Side-chain recognition between a nanobody and precorrin-2 C(20)-methyltransferase

A tyrosine on a loop near the end of the target chain is the most distinctive residue of this site, offering both an aromatic ring and a hydroxyl group. It belongs to precorrin-2 C(20)-methyltransferase from Alphaproteobacteria, and the binder is a 124-residue nanobody. All structures and effects on binding are computed, not measured.

Target sequence: MGVGKRNRKMNIKKGRLFGVGTGPGDPELVTRKAWRIVSEVSVVAYPAPDSGDSFSRQIMADAIRPDAIEVPIVIPMVSGRAPAQAIYDAAAETLLDHLNAGRDVAVLCEGDPLFYGSFMYLLARLRDEVEVEMIAGVSSLVASASAALRPLAARMDVLTVLAAPLDNDRLRDAMAASESVVIIKLGRHLDRLRALIADQGLMDHAIYISHASLPHQQVMPLKDAPIDAPYFSMILIYKGSDPWIA

Starting nanobody: QVQLQESGGGLVQPGSSLRLSCAASGFTGDPIYSHWVRQAPGKGPEWVSSIIYLLERTNYATSVKGRFSISRDNPSKTLYLQMNSLRPEDSAVYYCAAVVRYDDDGDDYYGSYRGQGTQVTVSS

Computed backbone of the complex, before any changes:
């Protein structure tokens, strides 16, 4: 008979949960560790439509064992919006069943799992239930800096990462206080950001990047950026405080 | 607000071709995936083909590979499925679908959208 503990666990050792960063898109930017973990686990989960293919699965396709159980984190195919948190709520219950059965689970996460990534919602639900290991990935922030050939930070620089939906006063204060600024989640805010950055006298320091590491990558001065920003885009501002780097 | 509308279905003979179109409107985010799913009477939905914009990659179910071609016209945001060498087992309602990632005032979320479908019937 099993041990009589508060949670009434049976004698099955639980599997481990891996949050696996697959990088910014380029398959050659997958880490060796991410590749190994995905090749070893018996369960691989990833965001997918209910009957379609998956971006992160395609990156890792050759690593997945032929006998692995694949768990799509199902995105409804009906009209309407679905919050990402609700999708990961349902996924957490499914993954916990596998983990309680003693199977290791890898969840594929674009970029890095903990940098503005929705995997943190799974982590919050599961960290007290099972052993979790995070496998870091190349974030879009790092990939964008690489694409732009721009430093993120040097020496004593303060690097600040900002979400574009913040109000103008917060954005202005943060841009004034930091030598290096990254603005993400541009979306519909791109024109407002252009105006704000110009008002701060920073337009000549601002680079726009879209789709870093991908075939459609664009890098250009912010003044030349398109009107509509794709989801996978950001602005880098480096004020040039270290003349060795400019 | 997002609307997907399929067109181009019909009744055709085996071996014929059809081109399905999917017009999209109301998109404010970036599609992660655009794809075609089909559903025959009495069967569950079957993925047919997808286009993954971030990788510039197209993928096909084994049952249609070599016969079907997915494409997208980026300026018009129209998704296409060129269906060649049609077979009776290709008969189904064909749905276009998109998964879109949004940022809405700091919240990162996903929208899943599917059109109302267009009937394809392959019969002698």

Nanobody residues are numbered sequentially along the chain, and its binding loops are CDR1, CDR2 and CDR3. Every change is made in the nanobody. Each variant is built on, and compared with, the best design so far, called the template.

Variant 1. When E56L/R101Y is applied, in CDR2 and CDR3 respectively, contact with the target should weaken. Two charged side chains give way to a leucine and an aromatic ring. Neither the starting design nor the variant can be placed reliably on the target, so no contact explains the result. The starting design remains the template.

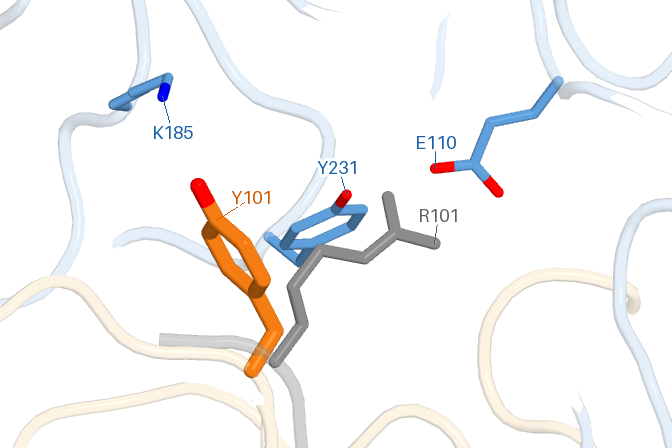
R101Y beside target E110, K185 and Y231, with the old side chain in gray, the new one in orange and target residues in blue. In every panel, a dashed line is a polar contact in that particular model; the discussion ignores those that don't recur across predictions.

Variant 2. The variant carrying R101Y alone is predicted to bind less well. Its placement is again uncertain, but the comparison isolates a preference for arginine over tyrosine at this CDR3 position, perhaps for its charge or flexible reach. R101 stays.

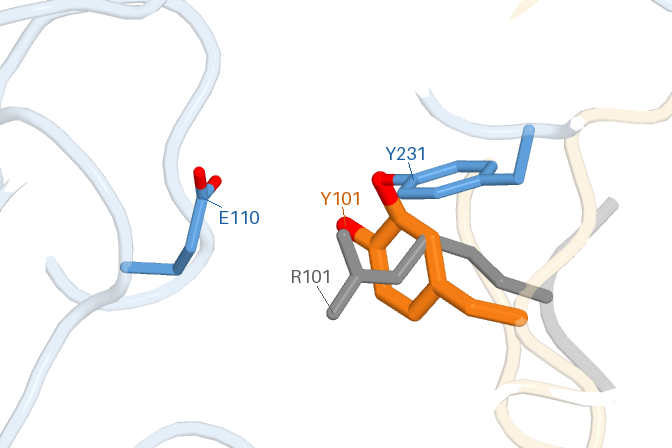
R101Y with target E110 and Y231.

Variant 3. For D103Y/Y109F, both in CDR3, the computed result is a gain in binding over the template. The nanobody now takes a defined position, with its Y103 against target K185 and Y231 and its F109 against target V78 and S79. A ring at 103 plausibly supplies packing surface that aspartate lacks, although the loss of the hydroxyl at 109 may matter as much. Both changes enter the template.

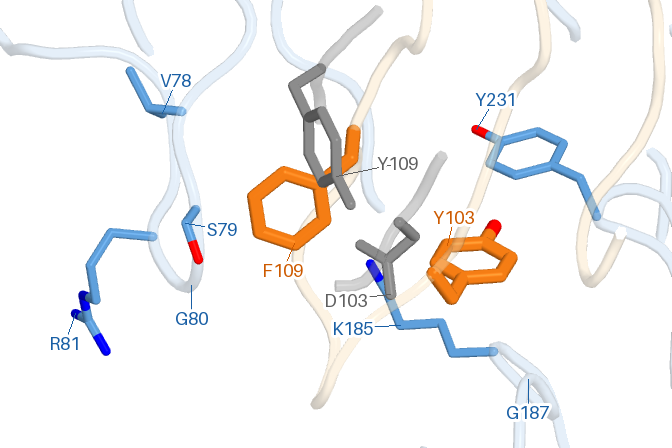
D103Y/Y109F, with the old binder laid onto the new pose, among target residues including V78, S79, K185 and Y231.

Variant 4. E56Y/D105L is predicted to be very harmful to binding. In the template, E56 of CDR2 rests against target P215 and H216, while D105 of CDR3 forms a salt bridge with target R188. The variant has no dependable placement. Leucine cannot pair with the arginine's charge, which is a likely cause, though the bulkier residue at 56 may contribute. Neither change is kept.

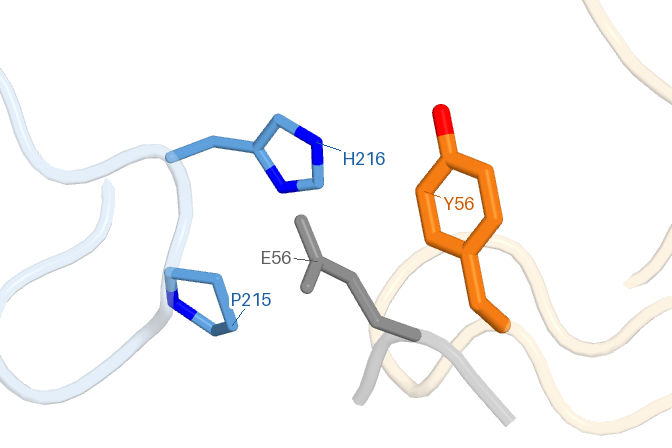
E56Y with target P215 and H216.

Variant 5. When I52F is applied in CDR2, contact with the target should strengthen. Isoleucine meets target Q58, whereas phenylalanine reaches D53 as well, and the nanobody's L55 gains contact with target I59. The broad ring appears to cover this surface more fully and may help seat the loop against the target helix. F52 is carried forward.

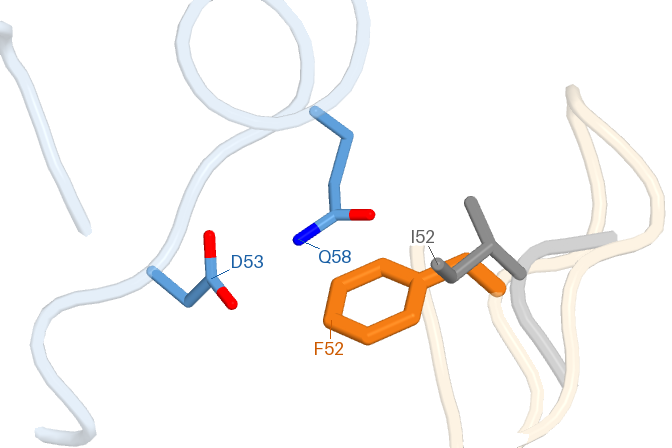
I52F with target D53 and Q58.

Variant 6. In the L55N/Y102L variant, predicted binding is impaired. L55 of CDR2 lies in a largely nonpolar patch formed by target P27, F55, Q58 and I59, of which asparagine retains only Q58. In CDR3, Y102 grazes target M77 and Y231, and leucine grazes only Y231. The nanobody's T28 and I32 gain contacts, but its L54 leaves target L214 and F232, and its D30 leaves target P230. A polar amide in the nonpolar patch seems the likelier fault, although the changes are not separated. The template stands.

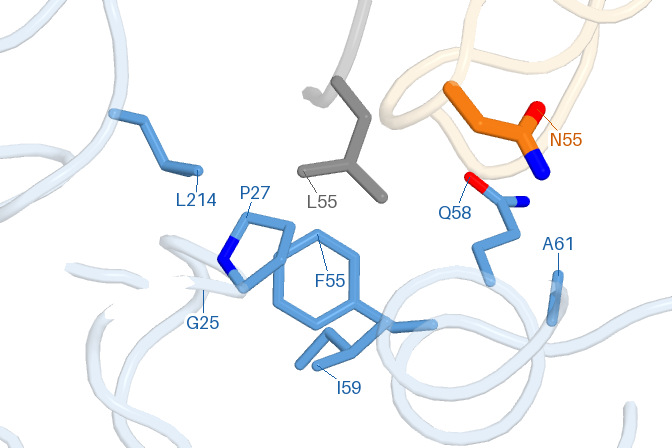
L55N among target residues including P27, F55, Q58 and I59.

Variant 7. For Y33E/Y102L, the modelled result is a gain in binding relative to the template. In CDR1, Y33 hydrogen-bonds to target S51 and touches D53; glutamate gives up that bond and sets its negative charge beside the same aspartate. Leucine at 102 settles against target M77, which tyrosine only brushed. Elsewhere, nanobody D108 gains a salt bridge with target K185, and nanobody Y103 bonds to the backbone of target Y231. The nanobody's R101 trades a hydrogen bond to target Y231 for contact with F232, while its F109 leaves target V78 and S79. This CDR3 rearrangement may outweigh the charge repulsion, but neither change can be credited alone. Both are kept.

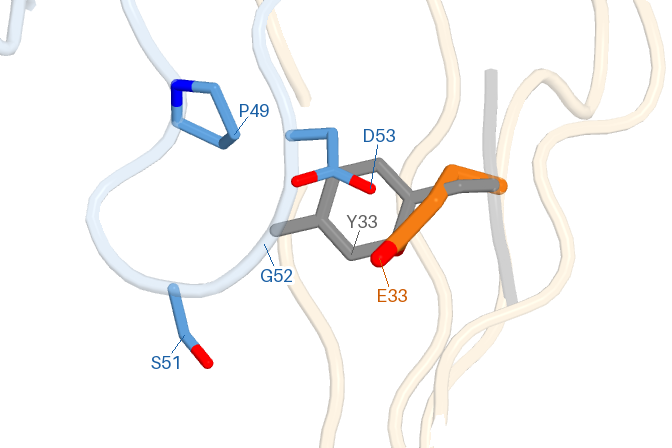
Y33E with target P49, S51, G52 and D53.

Variant 8. V99G/G106R, within CDR3, is expected to harm binding. V99 covers target P49, and glycine makes no lasting contact in its place. The backbone of G106 hydrogen-bonds to target K185, whereas arginine merely skims that lysine. The nanobody's D30 also loses target H211 and P230, despite new contacts from its H35, F52 and L54. Lost nonpolar packing and a positive charge near the lysine are both plausible costs. The template is unchanged.

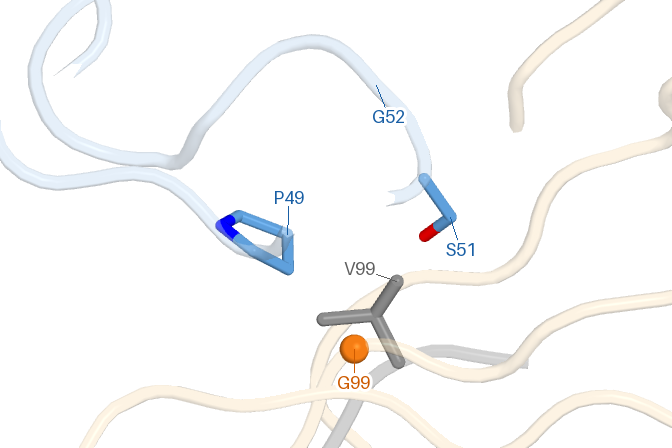
V99G with target P49, S51 and G52.

Variant 9. When Y103R/D108S is applied in CDR3, the hold on the target should strengthen. Arginine keeps the tyrosine's packing against target K185 and Y231, but loses the bond to the Y231 backbone and brings like charge near K185. Serine forfeits the aspartate's salt bridge with target K185 and instead hydrogen-bonds to Y231. Further off, nanobody I32, E33 and D105 gain contacts with target F55, the D53 backbone and P165, respectively, while nanobody S112 loses its bond to target D50. Local charge does not explain the gain, which may reflect a better overall fit. The pair joins the template.

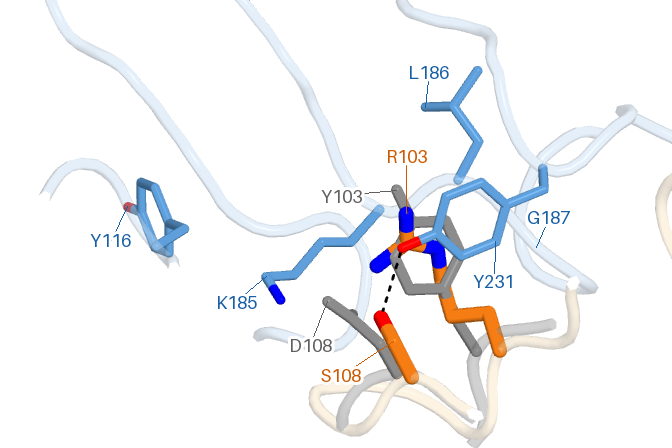
Y103R/D108S with target Y116, K185, L186, G187 and Y231.

Variant 10. In the Y53L/Y110G variant, computed binding is severely impaired. Y53 of CDR2 has only marginal contact with target H216. Y110 of CDR3, by contrast, lies against target P47, A48, P49 and S54, and hydrogen-bonds to the target's F55 backbone and E110. With both rings gone, the nanobody has no settled position. Removal of the well-embedded Y110 is probably the larger cost, and both tyrosines stay.

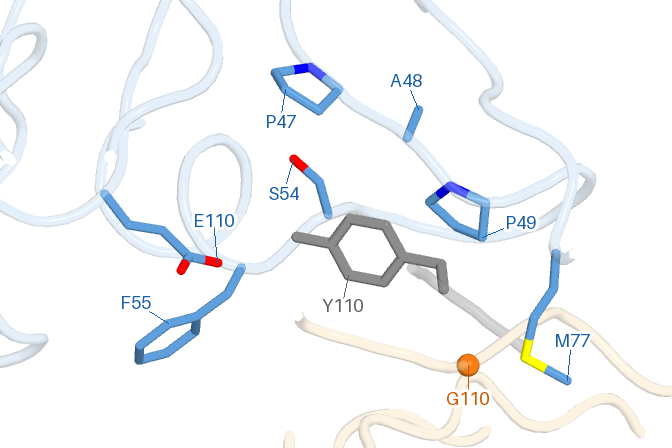
Y110G, with the variant laid onto the earlier design's pose, among target residues including P47, P49, F55 and E110.

Variant 11. For F52T/L102W, the predicted result is a large loss of binding relative to the template. Threonine keeps target Q58 but no longer reaches D53, and tryptophan meets target M77 as leucine does. The nanobody shifts: its L54 moves from target L214 to Q58 and I59, and its D30 parts from target Y231. Too little bulk at 52, too much at 102, or both may drive the displacement. Neither change is adopted.

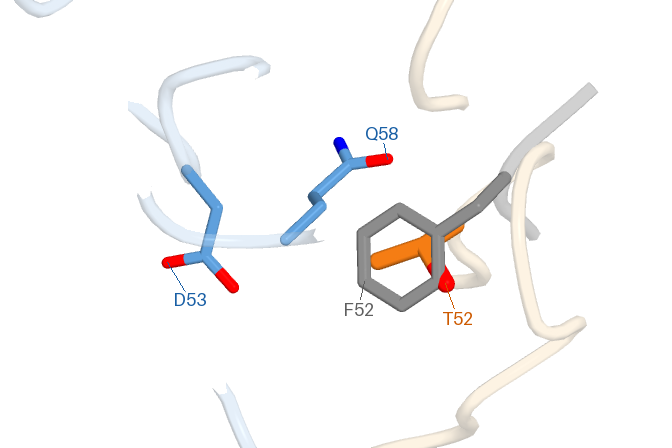
F52T with target D53 and Q58.

Variant 12. D30A, in CDR1, is predicted to be harmful to binding. The aspartate nestles among target H211, P230, Y231 and F232, hydrogen-bonding to the histidine and to the backbone of the last two. Alanine holds no steady contact, and the nanobody's I32 and R101 also lose packing. The single change suggests that this niche needs hydrogen-bond acceptors, which a methyl group cannot supply. D30 stays.

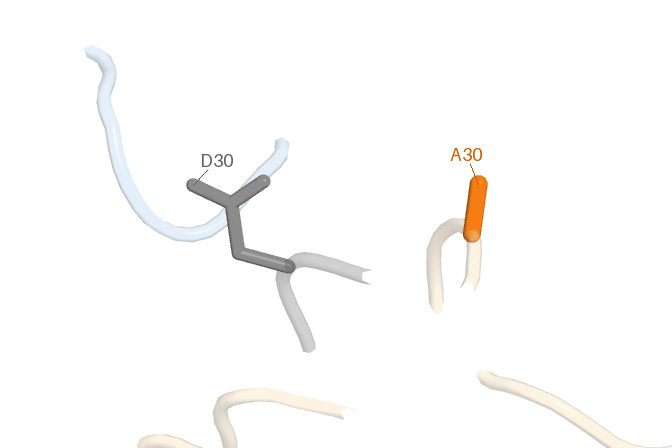
D30A, with the old binder laid onto the new pose and no target residue near enough to be drawn.

Variant 13. When Y110I is applied, contact with the target should weaken sharply. Isoleucine still touches target A48 and P49, but loses P47, S54 and the hydrogen bonds to the target's F55 backbone and E110. New contacts from nanobody E33, D107 and Y113 do not compensate. Nonpolar bulk alone seems insufficient where tyrosine offers length, a flat ring and a polar tip. The template keeps Y110.

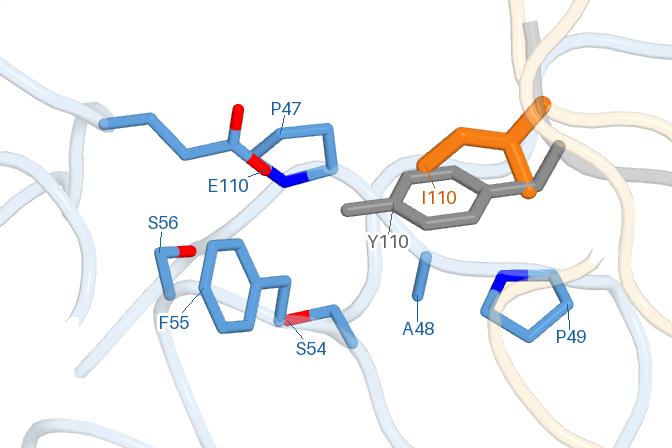
Y110I among target residues including P47, A48, P49, S54, F55 and E110.

Variant 14. In the R57N/G106P variant, modelled binding is greatly impaired. R57 of CDR2 only brushes target P27, Q58 and D62, while G106 makes its backbone bond to target K185. The variant cannot be positioned with confidence. Proline may forbid a loop shape that glycine allows, though an effect at 57 is not excluded. Both changes are set aside.

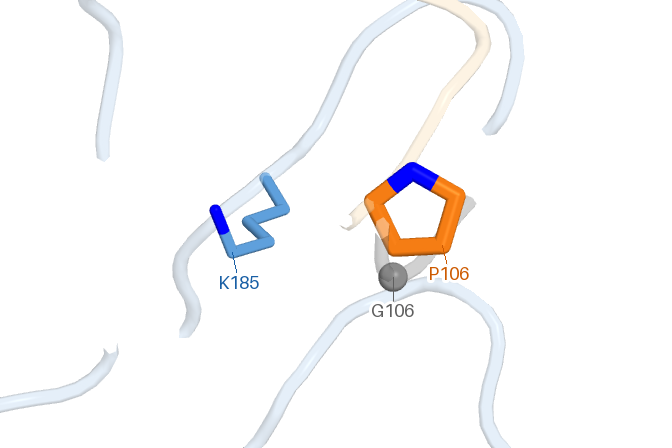
G106P with target K185.

The best design overall is variant 9. It differs from the start by Y33E/I52F/Y102L/D103R/D108S/Y109F and is predicted to bind far better, through a confidently modelled interface.

Final nanobody: QVQLQESGGGLVQPGSSLRLSCAASGFTGDPIESHWVRQAPGKGPEWVSSIFYLLERTNYATSVKGRFSISRDNPSKTLYLQMNSLRPEDSAVYYCAAVVRLRDDGDSFYGSYRGQGTQVTVSS

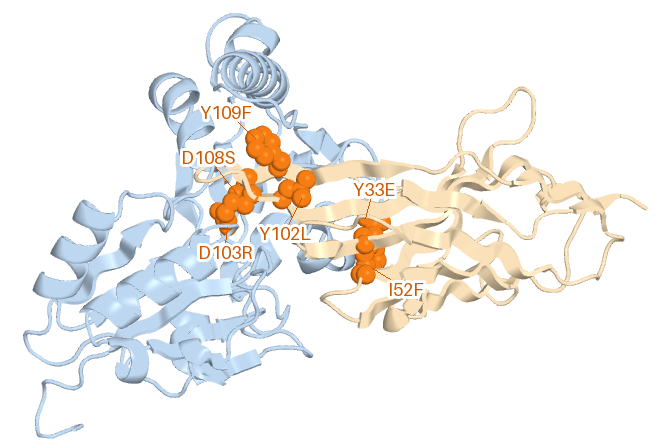
The whole final complex, with the target in pale blue, the nanobody in pale orange and side chains that differ from the start as orange spheres.

The predictions favor a binder that engages this target with all three loops. The clearest preferences, each isolated by a single change, are tyrosine at 110 for packing and hydrogen bonds, aspartate at 30 beside target H211 and the Y231 loop, phenylalanine at 52 across target D53 and Q58, and arginine at 101, which in the final model pairs with target E110 and bonds to Y231.

Paired changes give less direct support to nonpolar side chains at binder positions 55 and 99, an acid at 105 facing target R188, and glycine at 106. The binder's E33, L102, R103, S108 and F109 are favored only in the combinations tried, and a nearby like charge does not by itself disqualify a design. The predictions argue against trimming the side chains at 30 and 110, and more tentatively against a polar residue at 55, a much larger one at 102, or a rigid or positively charged one at 106.